User: The target is the P/Homo B domain of rat neuroendocrine convertase 2: TVPERFHCVGGSVQNPEKIPPTGKLVLTLQTNACEGKENFVRYLEHVQAVITVNATRRGDLNINMTSPMGTKSILLSRRPRDDDSKVGFDKWPFMTTHTWGEDARGTWTLELGFVGSAPQKGLLKEWTLMLHGTQSA

The starting antibody Fv is: VH: QVQLQESGPGLVKPSQTLSLTCSFSGFSLSSPLLLFGWIRQPSGKGLEWLAHIAYDDDKNYNPSLKSRLTISKDTSKNQVSLKITSVTAADTAVYFCARLRRYSLRIDSWGQGTLVTVSS VL: DIQMTQSTSSLSASVGDRVTITCRASQSIDKDLNWYQQKPGKAVKLLIYWSDILQSGVPSRFSGSGSGTDYTLTISSLQQEDFATYFCQQAEELPLTFGQGTKLEIK

This is the structural model for those sequences.
């Protein structure tokens, strides 16, 4: 039989944080992956980081996410030709399957920074963790 | 819920050291995204930032007062303290403790303030 | 140090009025500008940050605008509870500095 699929809102960061012009902004979320509810995600299939961010040059953004088991996913690499400096991302569902089969419970880490020769400003307004997977292997 | 409560002496004599303590509740002093600090307001005047401290003891002081200021924290008590040495009448003010976002430096929570008067 | 100037120290207005409060920085602060509301006996309240982003729980009649050195706070239809002193603060660099305040009084 094919296992039933579930999805869980794993958590959300709601206080906006400035992305420093050098280095990176590091955020964490703790989640129990909806354990104790009907939509508990025991075995991950894919994960979305739903992100709202303003940036002076969004093409210079670099975004990485690390799972509780230590799997690092590149959600966004530098895009030199994306020069819309006043439009960031609005509830953009960056996705990874790099965590397939993992236990999602624990600490998720998001890292945002600017890469490039010119200083940039940015404000991370939202990070929502969306977990998709099964309760059976 | 976030609460910030100042505690101070009320009255201090000139040349003495002013000591203030802020007790925080509803969040951890160990958050890497927060700063904890002090702002004062002399009577009928504007606000003046004094100092702030991060979870890892990174500290910043207003340069105009730096030689007289010491900020410290006690994570186990969820408290932040400020000392101002060699006070004068110019240090008479309402003192506010504050929570700031570390990178944006906006003050998202303020205490109610405590009046400190420097008088002989 | 960046000096913040609020050229108007006091404004008189009536309930329902549109009110604009200005703030000027001595150098460009590139939208790193926050607005606060202070009432006697109450904790100071953050209204606007990053020049134009409304803090959670603040009524939508408050708005901010500006860039470079010149910034404004607007109250679109003044309410009884809005009579207070308003301060701007730059967050571009340390030391953090505030405007002198603009007191909004009942006409």
């Amino acid at each position: 039989t094919v296992p039933e699929r579930f999805h869980c809102v794993g958590g959300s960061v709601q206080n906006p944080e400035k992305i420093p012009p050098t280095g990176k902004l590091v955020l964490t979320l703790q989640t129990n992956a909806c354990e104790g509810k009907e939509n508990f995600v025991r075995y991950l299939e894919h994960v979305q980081a739903v992100i709202t961010v303003n940036a002076t040059r969004r093409g210079d953004l670099n975004i990485n996410m690390t799972s509780p088991m230590g799997t690092k996913s590149i959600l966004l690499s530098r895009r030199p030709r994306d020069d819309d400096s006043k439009v960031g991302f609005d509830k953009w569902p960056f996705m990874t399957t790099h965590t397939w089969g993992e236990d999602a419970r624990g600490t998720w880490t998001l890292e945002l920074g600017f890469v490039g020769s010119a200083p940039q400003k940015g404000l991370l307004k939202e990070w929502t963790l969306m977990l998709h997977g099964t309760q059976s292997a | 819920q976030v609460q910030l409560q100042e505690s101070g002496p009320g009255l201090v004599k000139p040349s003495q050291t002013l000591s203030l303590t802020c007790s925080f509740s509803g969040f951890s002093l160990s958050s890497p995204l927060l700063l904890f600090g002090w702002i004062r307001q002399p009577s009928g005047k504007g606000l003046e930032w004094l100092a702030h401290i991060a979870y890892d003891d990174d500290k910043n002081y207003n340069p105009s007062l730096k030689s007289r200021l010491t900020i410290s924290k006690d994570t186990s008590k969820n408290q932040v303290s400020l000392k101002i040495t060699s006070v004068t009448a110019a240090d008479t003010a309402v003192y506010f403790c504050a929570r700031l976002r570390r990178y944006s430096l906006r003050i998202d929570s303020w205490g109610q303030g405590t009046l400190v008067t420097v008088s002989s | 140090d960046i000096q913040m100037t609020q050229s108007t120290s006091s404004l008189s207005a009536s309930v329902g009025d549109r009110v604009t409060i200005t703030c000027r920085a001595s150098q460009s602060i590139d939208k790193d500008l926050n607005w606060y509301q202070q009432k006697p006996g109450k904790a100071v309240k953050l209204l606007i940050y990053w020049s134009d982003i409304l803090q959670s729980g603040v009524p939508s009649r408050f708005s901010g605008s500006g860039s470079g050195t010149d910034y404004t706070l607007t109250i679109s239809s003044l309410q009884q509870e809005d009579f207070a002193t308003y301060f701007c603060q730059q967050a571009e660099e340390l030391p953090l500095t505030f405007g002198q305040g603009t007191k909004l009084e009942i006409k």

What is the site like?

Advisor: It combines charged E17, K18 and K121, polar N15, and nonpolar P16, P20, L25, L27 and L123. Binder residues carry HC or LC for heavy or light chain, unprefixed residues are the target's, and numbering is sequential along each chain. Every structure and outcome here is computed, not measured.

User: Do HC S31D and LC D32E leave the target bound more firmly?

Advisor: No, about as firmly in the prediction, so the parent sequence, the best design so far, stays. HC position 31 in CDR-H1 makes no lasting contact either way. In CDR-L1, the longer LC E32 keeps the salt bridges to K18 and K121, though LC E92 loses its bridge to K121.

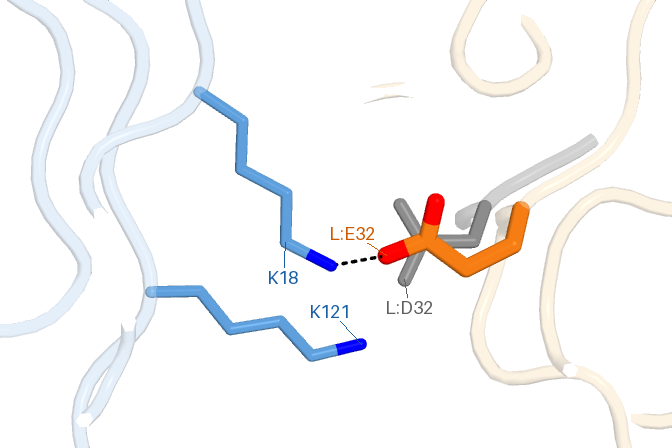
LC D32E with K18 and K121, showing the old side chain in gray, the new in orange and target residues in blue. Throughout, dashed lines are the polar contacts of just the one model drawn; the description keeps to bonds found in a majority of the models.

User: True or false: HC L33K boosts affinity.

Advisor: False; predicted affinity falls sharply. HC L33 in CDR-H1 rests against E17 and L27, and with lysine the antibody cannot be placed reliably. Even with acidic E17 nearby, a charge probably suits the L27 surface poorly.

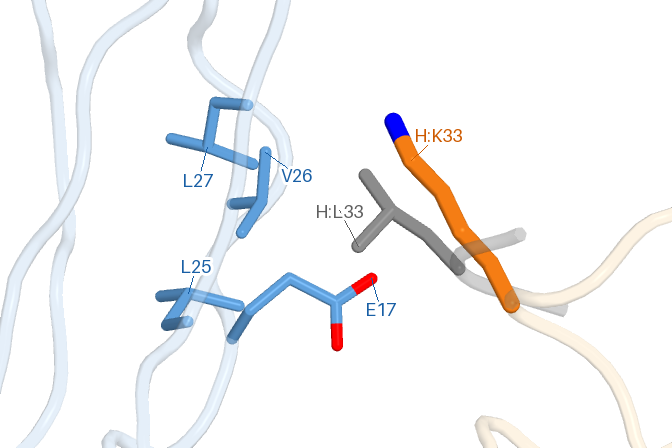
HC L33K with E17, L25, V26 and L27.

User: Could HC R101Y with LC W50K cost the binder some grip?

Advisor: Yes, the modelled grip loosens greatly, leaving no dependable pose. In the parent sequence, HC R101 in CDR-H3 touches N15 and pairs with E17, while LC W50 in CDR-L2 lies against K18, K121 and L123. A lysine there may be repelled by the target's lysines, but this step cannot separate the mutations.

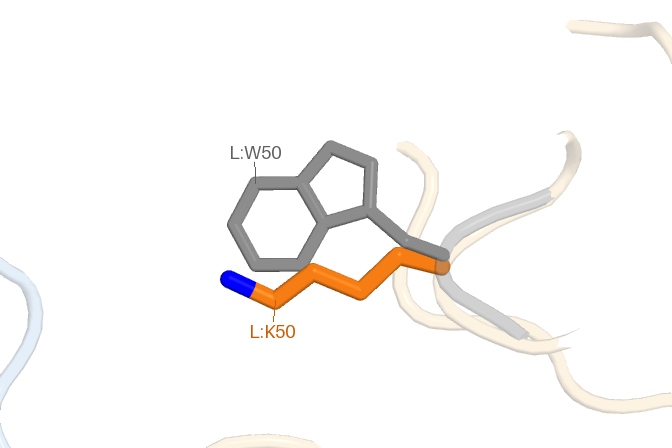
LC W50K, with the old binder overlaid on the new pose.

User: With HC R101Y and LC E92Q, does the binder hold on more firmly?

Advisor: No, the predicted hold is about the same, and neither is kept. HC Y101 trades the E17 salt bridge for packing and hydrogen-bonds to N15. LC Q92 in CDR-L3 swaps its K121 bridge for a hydrogen bond. HC R102 and HC Y103 gain backbone bonds to E17, while some other contacts with E17 and K121 go. Since tyrosine is tolerated here, LC W50K is the likelier culprit in the previous step.

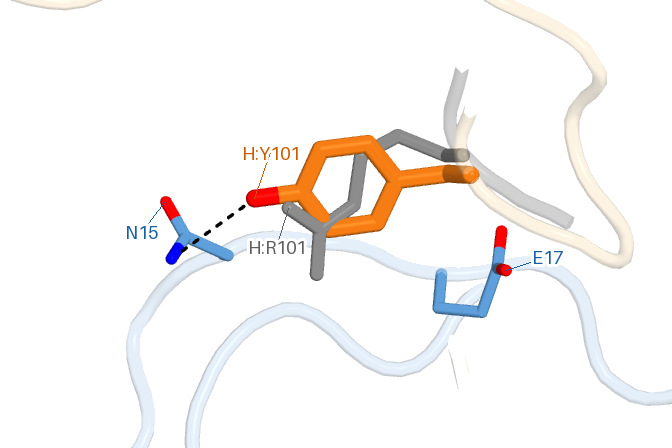
HC R101Y with N15 and E17.

User: Is HC Y103N predicted to improve on the parent sequence?

Advisor: No, it is a large setback. HC Y103 in CDR-H3 lies across K18, P20 and L25, and asparagine yields no trustworthy complex. A small polar amide probably cannot replace the ring's packing surface.

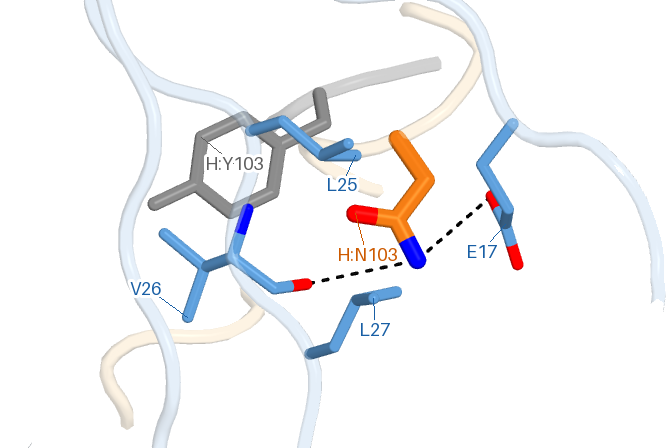
HC Y103N with E17, L25, V26 and L27, the old binder overlaid on the new pose.

User: Does HC R106K leave the target more firmly bound?

Advisor: No, far less firmly, as computed. HC R106 in CDR-H3 sits against P16 and hydrogen-bonds to its backbone; with lysine, the binding geometry becomes uncertain. The charge is unchanged, so arginine's reach and its flat group of hydrogen-bond donors seem to matter.

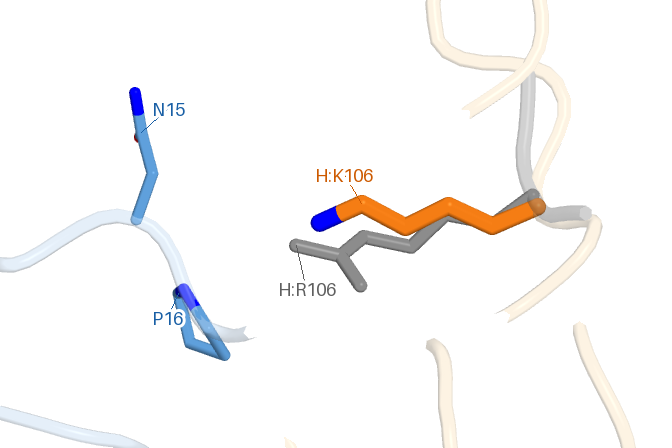
HC R106K with N15 and P16.

User: True or false: HC Y103H with LC I29V raises affinity.

Advisor: True, predicted affinity rises, and this becomes the parent sequence. HC H103 keeps a ring against K18 and P20 but gives up L25. In CDR-L1, LC I29 only grazes K121, whereas LC V29 makes a backbone hydrogen bond to it. Either smaller side chain may let its loop settle better, so neither earns the credit alone.

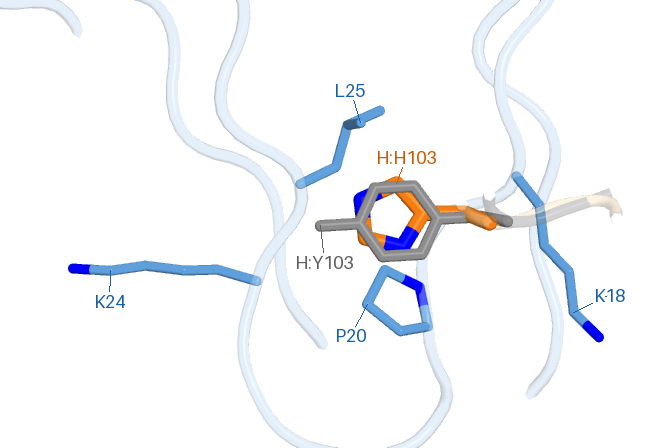
HC Y103H with K18, P20, K24 and L25.

User: Could HC L35A with HC D58E weaken the grip?

Advisor: Yes, the predicted grip loosens slightly. These positions, in CDR-H1 and CDR-H2, have no persistent target contact before or after. Yet K121 loses its backbone bonds with LC V29 and LC D30 and its bridge with LC D32, suggesting an indirect shift in how the antibody sits.

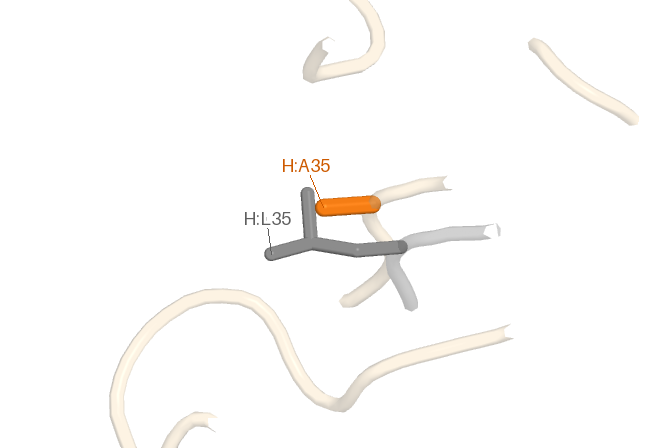
HC L35A, with no target residue close enough to draw.

User: Given HC R101N and LC I53L, is the hold firmer?

Advisor: No, it is modelled as weaker. HC N101 reduces the E17 salt bridge to a hydrogen bond. In CDR-L2, LC I53 only skims L123 and K125, while LC L53 presses against P16 and L123. HC R106 gains a bridge to E17 but loses its bonds to N15 and the P16 backbone, which LC Y49 now bonds to, and HC L33 leaves L27. These losses may outweigh the new contacts.

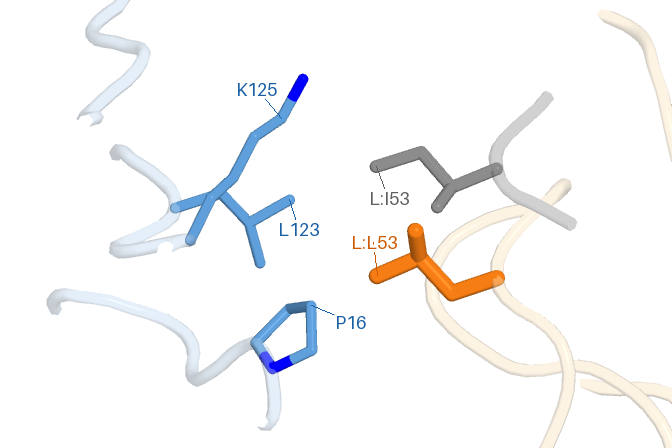
LC I53L with P16, L123 and K125.

User: Is HC H103I with LC D32W an improvement?

Advisor: No, it is predicted to be far worse, with no credible docking arrangement. The mutations remove both the ring against K18 and P20 and the acid bridging K18 and K121. Either loss, or tryptophan's bulk, could be responsible.

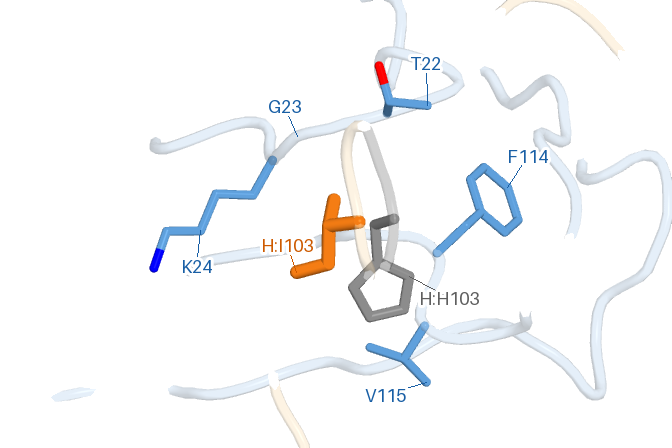
HC H103I with T22, K24 and F114, the old binder overlaid on the new pose.

User: Does HC S31D alone leave the target bound more firmly?

Advisor: Yes, more firmly in the prediction, and it joins the parent sequence. Neither side chain steadily contacts the target, and the LC V29 bond to K121 and LC W50 contact with G122 disappear, so contacts do not explain the gain. In the first step, LC D32E may have masked a benefit, though the parent sequence also differs.

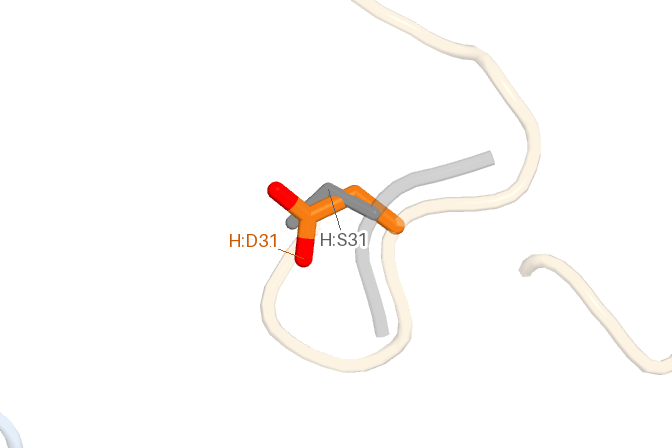
HC S31D, with no target residue close enough to draw.

User: True or false: HC P32R increases affinity.

Advisor: False; computed affinity drops. Neither residue at this CDR-H1 position engages the target consistently. HC L33 loses L27 and LC W50 loses K18, despite new packing elsewhere on K18, N54 and L123. Proline may hold the loop in a shape that positions HC L33.

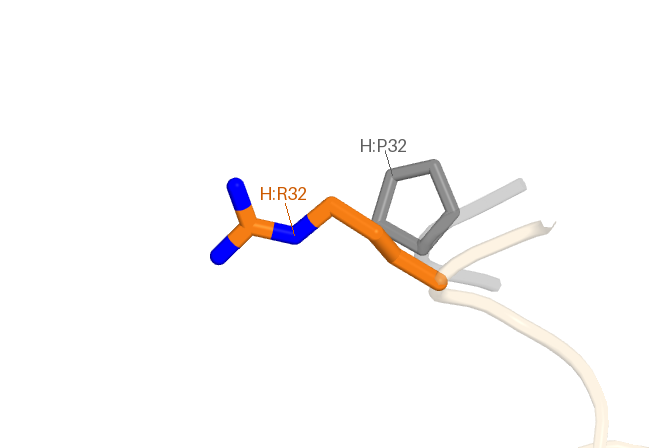
HC P32R, with no target residue in drawing range.

User: Could HC P32R together with HC N60Y cost some grip?

Advisor: Yes, the predicted grip loosens greatly. Neither position, including HC 60 in CDR-H2, has a stable target contact before or after. Packing on N15 and L25 is gained, but LC W50 again loses K18, and LC K31 nears the like-charged K86. The drop exceeds that of HC P32R alone, suggesting that HC N60Y adds harm in this pairing.

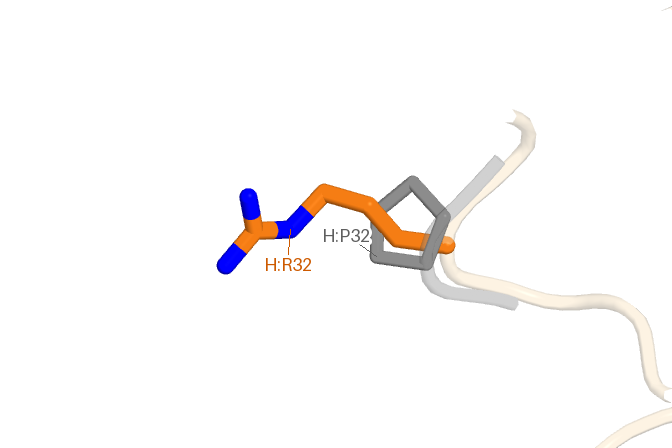
HC P32R in the paired variant, with no target residue in drawing range.

User: With LC D30E and LC I53V, does the binder hold on more firmly?

Advisor: Yes, slightly more firmly as modelled, and both are kept. LC E30 in CDR-L1 retains the backbone bond to K121 but loses aspartate's salt bridge and packing. LC V53, like isoleucine, merely brushes L123 and K125. The benefit may come from neighbours, as LC D32 gains packing against K121, LC Y49 against L123 and LC W50 against G122.

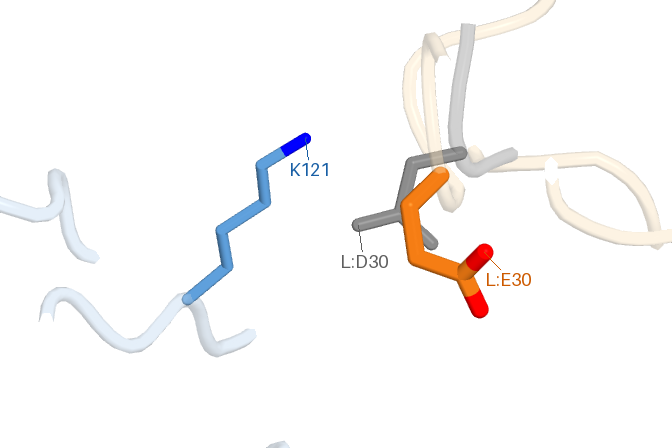
LC D30E with K121.

User: Is LC E30W with LC Y49D expected to improve on the parent sequence?

Advisor: No, it is predicted to be much worse, and no reliable complex emerges. In the parent sequence, LC E30 has its backbone bond to K121, and the framework residue LC Y49 covers P16 and L123. Aspartate probably suits that nonpolar patch poorly, and tryptophan may crowd CDR-L1, but their effects are not separated.

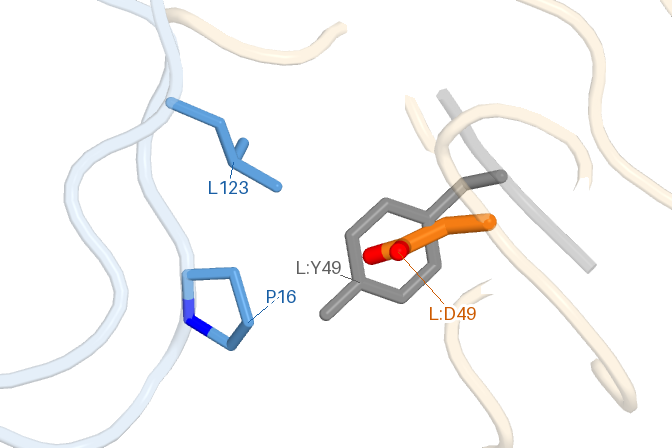
LC Y49D with P16 and L123.

User: Which design is best overall?

Advisor: The one carrying HC S31D, HC Y103H, LC I29V, LC D30E and LC I53V. Its interface is modelled with confidence, and it is predicted to bind far better than the start: VH: QVQLQESGPGLVKPSQTLSLTCSFSGFSLSDPLLLFGWIRQPSGKGLEWLAHIAYDDDKNYNPSLKSRLTISKDTSKNQVSLKITSVTAADTAVYFCARLRRHSLRIDSWGQGTLVTVSS VL: DIQMTQSTSSLSASVGDRVTITCRASQSVEKDLNWYQQKPGKAVKLLIYWSDVLQSGVPSRFSGSGSGTDYTLTISSLQQEDFATYFCQQAEELPLTFGQGTKLEIK

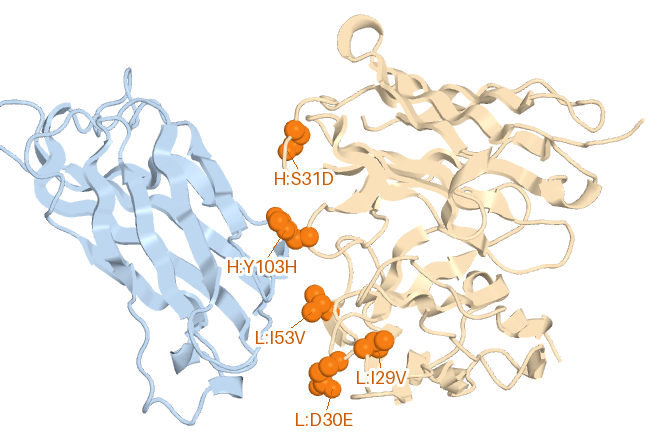
The final complex, with the target pale blue, the binder pale orange and side chains that differ from the start as orange spheres.

User: What does this target want from a binder?

Advisor: The predictions favor acids and aromatic rings around its lysines. LC D32 bridges K18 and K121, LC E92 bridges K121, and LC V29 and LC E30 add backbone bonds to K121. LC W50 and LC Y49 spread their rings over P16, K18 and K121 to L123. HC 103 appears to need a ring against K18, with histidine in the best design.

They also favor arginine at HC 106 for bonding to N15 and the P16 backbone, and leucine at HC 33 against L27. HC R101 pairs with E17, though tyrosine there is tolerated alongside LC E92Q. Away from direct contact, they prefer HC D31 and HC P32.

They disfavor lysine at HC 33 or HC 106, asparagine at HC 103 and arginine at HC 32. Charges replacing the rings at LC 49 or LC 50, and tryptophan at LC 30 or LC 32, also look unfavorable, although that evidence comes only from paired mutations.